Student: The target is an N-acetyltransferase from Gammaproteobacteria.

Target sequence: MHAIKLTSTHCIIRPFQLKDLECFAEYRGQESVARYQSWSNYSYQDAVKLFEAMDYSTFGSIGQWYQLAIVAKKGDSLLGDLAIHFVDEQQLEIGFTVAPQFQGQGIASEAVSALLAYVFTHLKIHRVTATTDVNNVASYKLLEKLKFRREAHFIQNIFFKGKWGDEYQYALLRSESVSRK

Starting minibinder: MSAMERRVQRISVFHQPEFIEILNRFTAGEATEDDELTIRSMAARALTPEEIDELLEQARARAAQ

The predicted pose of the binder on its target:
């Protein structure tokens, strides 16, 4: 029933397991992670509810969303997570977070690159999108490093924590990724 | 599950726990004006304004029970 496991140089990308949830809730609750998200606090029970809502046996189903763990090859410790939404047969939406203590080590770049390679070559996906807060410089610079193109600047489109904010939307095509070997 | 229900599920995943907490406040009759702005902005990429109206109407109707 475990449909996905990706291996990169230093990481494994796999379904969440119960053992991951304490660390997951901890880093989601940190201010630097929550700053650009809808939540201010994140509890262990929030992580459990998210985990229980996912059915990995259906991985790849149109309209479904999945949270994946990024873990260290050595020791299996949780480093971060990926979110993947199957928009239609040809398009995905993704998100990513690396736990603050592991940031700045190339983990997000490595993990997102491995996911992109899988979805473009194995799943034959046409287009991947990602949306981020315009003030989340680390996130959108990572997308640009991975050759995503900024397709939109949404002005005051999101209302979080009592204020309006802006988002950038980025996209990458399979033809743009594969042809850049 | 309907196409609208699938899109609502996506919203809840990307914005949990806040999306669920706000929706629960609508169901309890306790939602604020800020809650409405927040949930509408969360849903705007997945639902039309009319679909969002329907979602919130359903939540309010449950509050009356």
């Amino acid at each position: 029933m475990h449909a996905i496991k990706l291996t990169s140089t230093h990481c494994i990308i796999r379904p969440f397991q119960l053992k991951d949830l304490e660390c997951f809730a901890e880093y989601r609750g940190q201010e630097s992670v929550a700053r650009y998200q809808s939540w201010s606090n994140y509890s262990y029970q929030d992580a459990v509810k998210l985990f229980e809502a996912m059915d990995y046996s259906t991985f790849g189903s149109i309209g479904q969303w999945y949270q994946l763990a990024i873990v260290a090859k050595k020791g299996d410790s949780l480093l971060g997570d990926l979110a993947i939404h199957f928009v239609d047969e040809q398009q995905l939406e993704i998100g990513f977070t690396v736990a603050p203590q592991f940031q700045g080590q190339g983990i997000a770049s490595e993990a997102v690159s491995a996911l992109l390679a899988y979805v473009f070559t194995h799943l034959k996906i046409h287009r991947v999108t990602a949306t981020t807060d315009v003030n989340n410089v680390a996130s959108y610079k990572l997308l640009e490093k991975l050759k995503f193109r900024r397709e939109a600047h949404f002005i005051q489109n999101i209302f979080f924590k009592g204020k309006w904010g802006d988002e950038y939307q980025y996209a990458l095509l399979r033809s743009e990724s594969v042809s850049r070997k | 599950m309907s196409a609208m229900e699938r899109r609502v599920q996506r919203i809840s995943v990307f914005h949990q726990p806040e999306f669920i907490e706000i929706l629960n406040r609508f169901t309890a009759g306790e939602a604020t004006e800020d809650d409405e702005l927040t949930i509408r902005s969360m849903a705007a990429r997945a639902l039309t304004p009319e679909e969002i109206d329907e979602l919130l109407e359903q939540a309010r109707a449950r509050a009356a029970q």

Tutor: All structures and binding changes here are computed predictions, not measurements.

Student: How does the binder fare with R10F+T38E?

Tutor: It underperforms the starting design in silico. Originally, R10 rests against the target's H85, and T38 hydrogen-bonds to the backbone of target F159. The candidate cannot be placed reliably. Glutamate lacks threonine's hydroxyl donor, which may matter, but either replacement could be responsible.

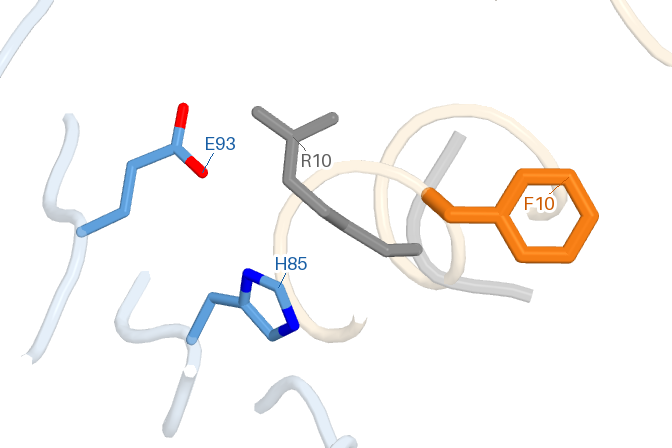
R10F is overlaid on the earlier pose near H85 and E93, with the old side chain gray, the new one orange and target residues blue. Only one of the repeated predictions is pictured each time, with dashes for its possible hydrogen bonds; a bond that most other predictions lack is treated as absent in the text.

Student: What about E18D+T38S+S41A?

Tutor: This candidate also underperforms, with an uncertain binding position. Aspartate shortens the side chain touching target S38. Serine keeps T38's hydroxyl, but alanine removes that of S41, which may cost a hydrogen bond to the target's F159 backbone.

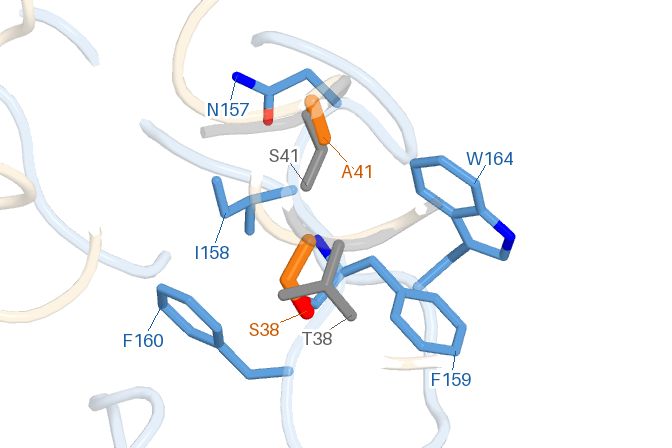
S41A and T38S are shown with target I158, F159 and F160.

Student: And M4L+N24D?

Tutor: It underperforms in silico. Neither original residue touches the target consistently, and the candidate has no dependable placement, so contacts don't explain the result.

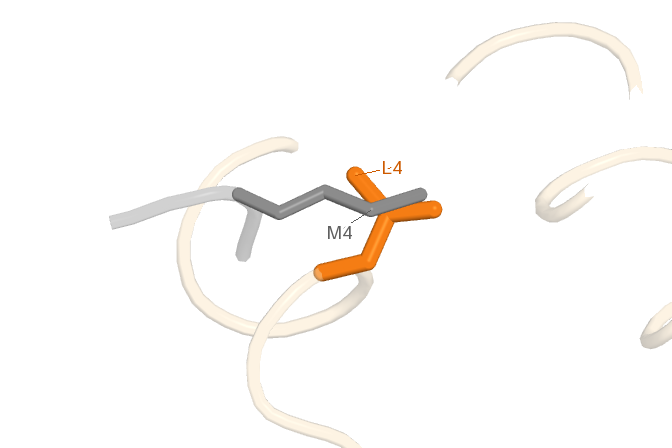
M4L is overlaid on the earlier pose, with no target residue close enough to draw.

Student: What happens with R10A+L37P+R45I?

Tutor: The candidate underperforms, and its pose is unresolved. Isoleucine cannot keep R45's salt bridge to target E93, and alanine offers target H85 less surface. L37 lies against target F159 and W164, and proline there may disrupt the binder's third helix.

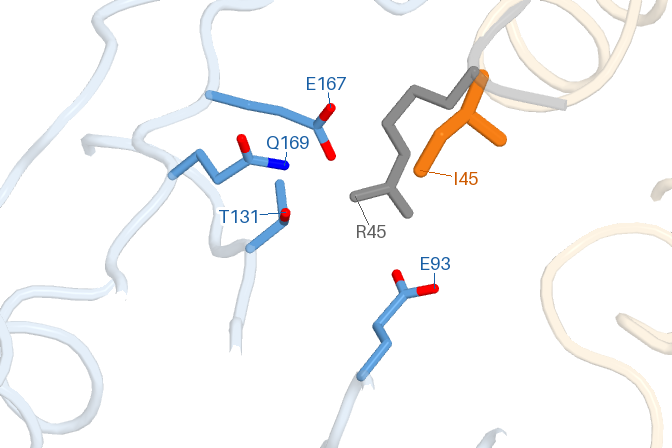
R45I is overlaid on the earlier pose near target E93, T131 and E167.

Student: How does Q16R+T38I do?

Tutor: It underperforms the starting design, still the best design so far. Q16 only grazes target R28, W39, Y42 and L50, and the new contacts are unknown. Isoleucine retains threonine's branching but loses its hydroxyl, possibly sacrificing the bond to target F159.

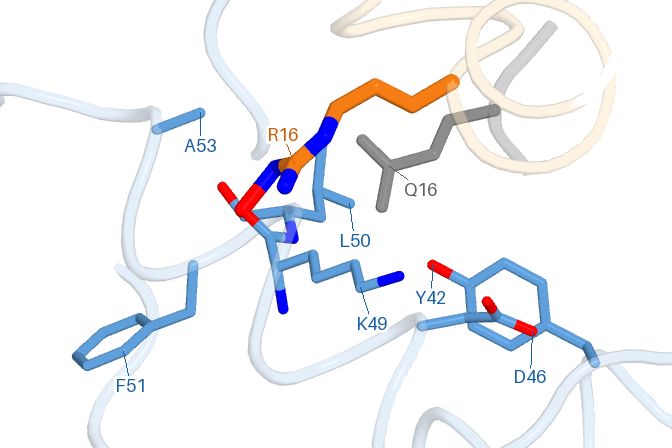
Q16R is shown with target Y42, D46 and L50.

Student: What about I11V+F14R?

Tutor: This pair outperforms in silico and becomes the best design so far. Binder position 11 makes no lasting contact either way. F14 lay against target W65, whereas R14 forms a salt bridge with target E167, hydrogen-bonds to Y36's backbone and S38, and touches T131 and T132. Arginine's reach and charge plausibly suit this polar patch, though it isn't tested alone.

Other contacts shift too: binder R45 now meets target F154 and E167, and binder V13 nestles against target W65, A83, H85, E93 and I94.

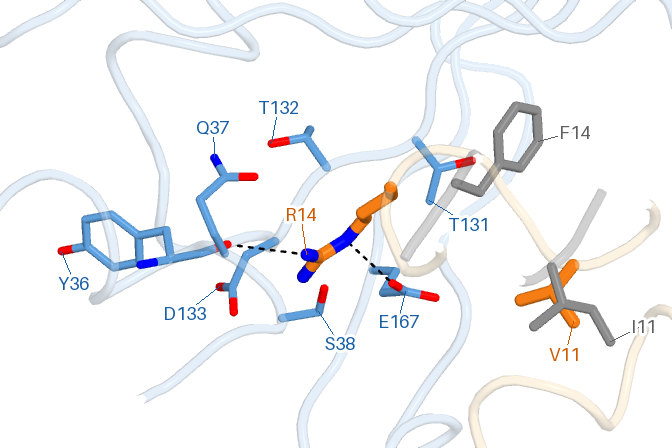
F14R and I11V are shown near target Y36, S38 and E167, with the old binder overlaid on the new pose.

Student: From there, what does V13Y+R14Y+R45T do?

Tutor: It underperforms by a wide margin, with no trustworthy pose. Both arginines that paired with target E167 are gone, and tyrosine may be too bulky for V13's place against the target's strands.

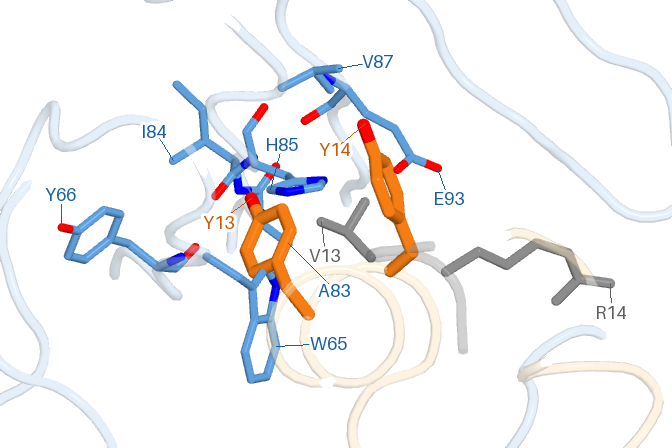
R14Y and V13Y are overlaid on the earlier pose near target W65, H85 and E93.

Student: And H15Q+P17E+T38E?

Tutor: In silico, it underperforms. Binder E17 gains a salt bridge to target R28 and a hydrogen bond to Y42. However, Q15 loses histidine's hydrogen bond to target E167, and E38 touches target F159 without bonding to its backbone. Those losses may outweigh the gains.

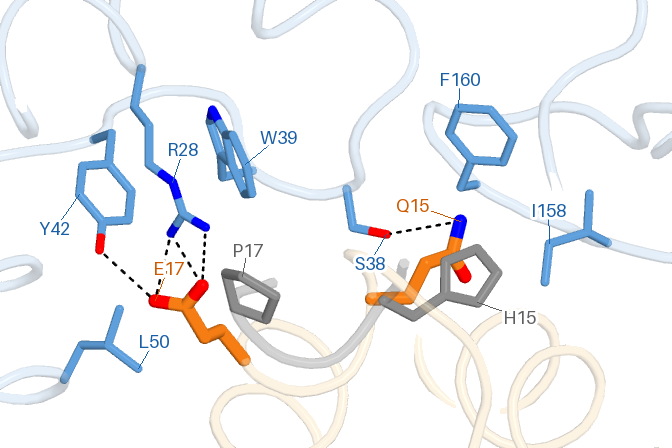
P17E and H15Q are shown with target R28, Y42 and I158.

Student: How about E18D+R45D?

Tutor: This candidate underperforms badly and cannot be positioned with confidence. E18 lay against target S38 and W39, while R45 paired with target E167. Aspartate at 45 could repel that glutamate and offers little surface to target F154.

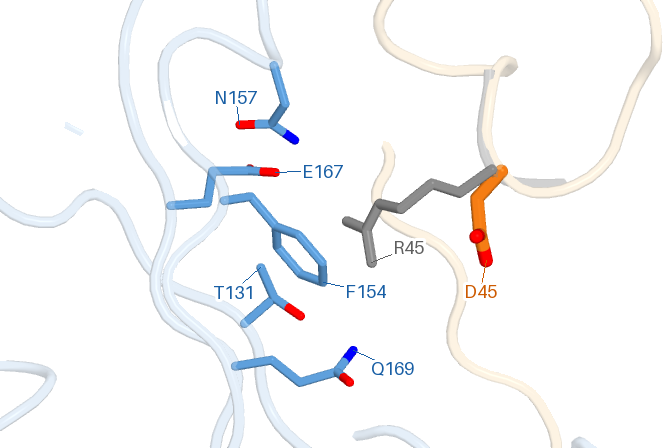
R45D is overlaid on the earlier pose near target F154 and E167.

Student: What comes of V13R+H15Q+Q16I?

Tutor: It underperforms heavily in silico, leaving the new contacts uncertain. Arginine puts a long, charged side chain into valine's largely nonpolar site, which may fit poorly. H15's bond to target E167 and Q16's contact with target W65 are also at risk.

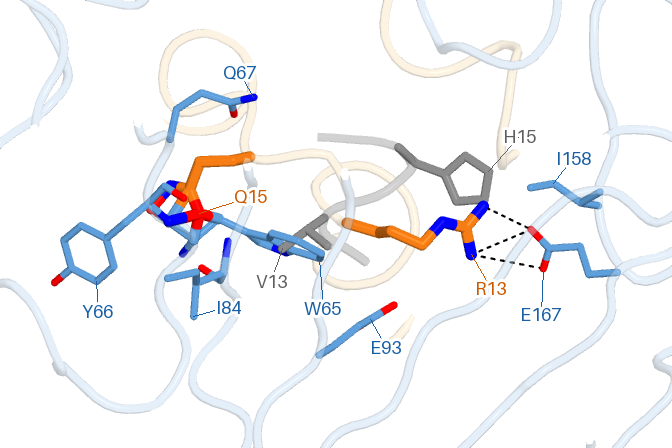
V13R and H15Q are shown with target W65, E93 and E167.

Student: What about R14I+E18Y?

Tutor: It roughly matches the best design so far and isn't kept. I14 loses the salt bridge to target E167 but retains contact with S38 and T131. Y18 adds a backbone hydrogen bond with target S38 and touches F160, while binder E21 gains a bond to target S40 and no longer sits near the like-charged D46. These gains may offset the loss of arginine.

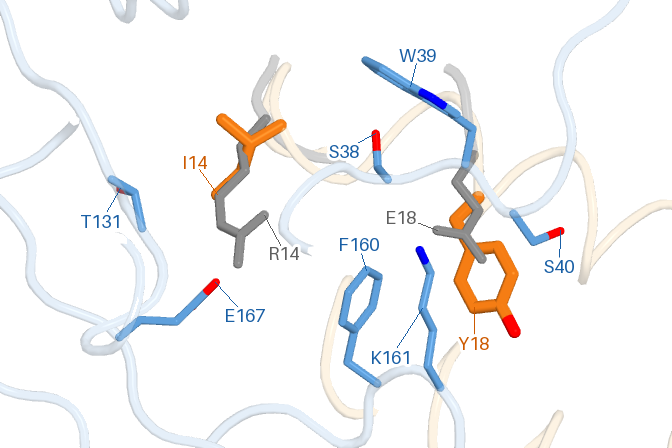
R14I and E18Y are shown with target S38, T131, F160 and E167.

Student: And Q16R+E18Y?

Tutor: The result is about level in silico, so neither is carried forward. R16 stays against target W65 and adds a hydrogen bond to H85, while Y18 again reaches target S38 and F160. The extra contacts bring no clear predicted benefit even with R14 present, which cautions against crediting tyrosine in the previous candidate.

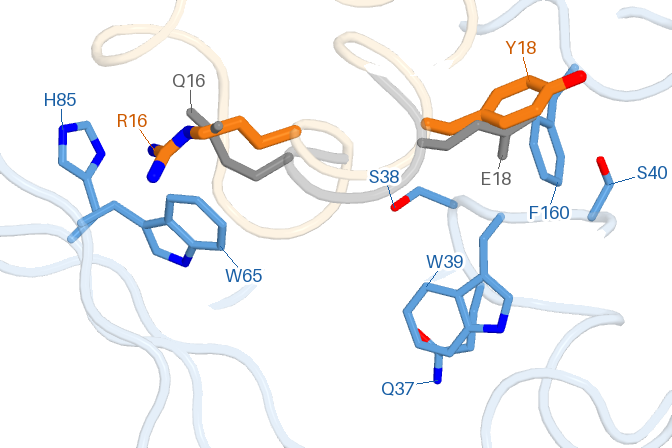
E18Y and Q16R are shown with target S38, W65, H85 and F160.

Student: How does Q16M+P17E fare?

Tutor: It outperforms in silico, and both replacements are kept. M16 lies against target W65 as glutamine did, but offers the aromatic ring a more hydrophobic partner. Where P17 simply touched target R28, E17 forms a salt bridge, and it also contacts target L50 and W65. P17E appeared in a losing candidate earlier, so its companions seem to matter.

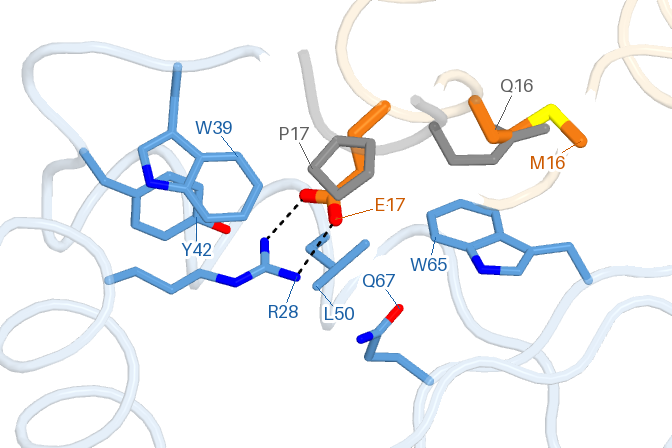
P17E and Q16M are shown with target R28, L50 and W65.

Student: What does Q9F+V13M+E21V do?

Tutor: It underperforms the best design so far. F9 adds contacts with target Q64 and W65, M13 trades target I94 for I84, and V21 loses a glancing contact with target K49. Binder S41 also stops resting against target F159. The larger side chains may shift the binder's seating, but the cause isn't isolated.

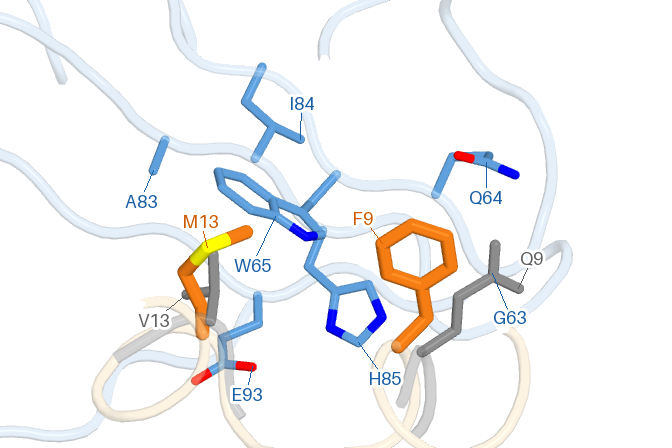
V13M and Q9F are shown with target G63, W65, I84 and H85.

Student: And E18R+D35E+R45L?

Tutor: This candidate outperforms in silico and is kept. Binder position 18 still touches target S38, and position 35 still has no stable contact. L45 gives up the salt bridge to target E167 but stays against F154, whose ring may suit a hydrophobic neighbor. Binder M16 and E17 also gain contacts with target H85 and Y42, respectively. No single replacement can take the credit.

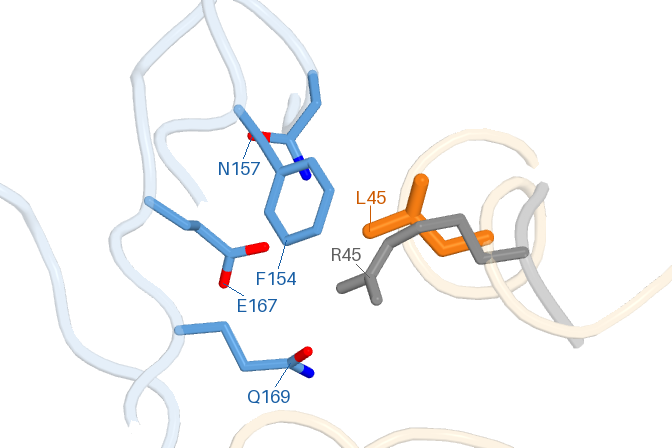
R45L is shown with target F154 and E167.

Student: Which design is best overall?

Tutor: The one carrying I11V+F14R+Q16M+P17E+E18R+D35E+R45L. It far outperforms the start in silico, and its interface is predicted with confidence.

Its sequence: MSAMERRVQRVSVRHMERFIEILNRFTAGEATEDEELTIRSMAALALTPEEIDELLEQARARAAQ

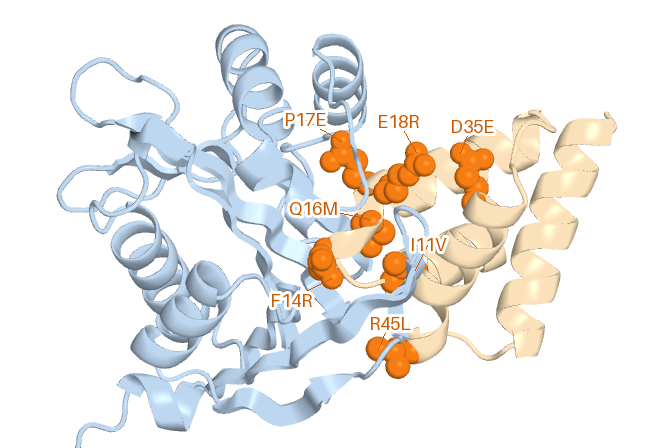
The whole final complex is shown with the target pale blue, the binder pale orange and side chains that differ from the start as orange spheres.

Student: What does this target want from a binder?

Tutor: On the binder's second helix, the predictions favor a compact valine at 13 against the target's strands, arginine at 14 between target D133 and E167, and histidine at 15 bonding to E167. They also favor hydrophobic methionine at 16 on target W65 and glutamate at 17 facing target R28. Position 18 accepts varied side chains, and isoleucine at 14 is tolerated alongside Y18.

On the third helix, they favor leucine at 37 against target F159 and W164, small hydroxyl-bearing residues at 38 and 41 for F159's backbone, and leucine at 45 beside target F154.

They disfavor larger residues at binder position 13, glutamine at 15, proline at 37, replacing T38, and aspartate at 45. Since every candidate combines replacements, each of these preferences remains an inference.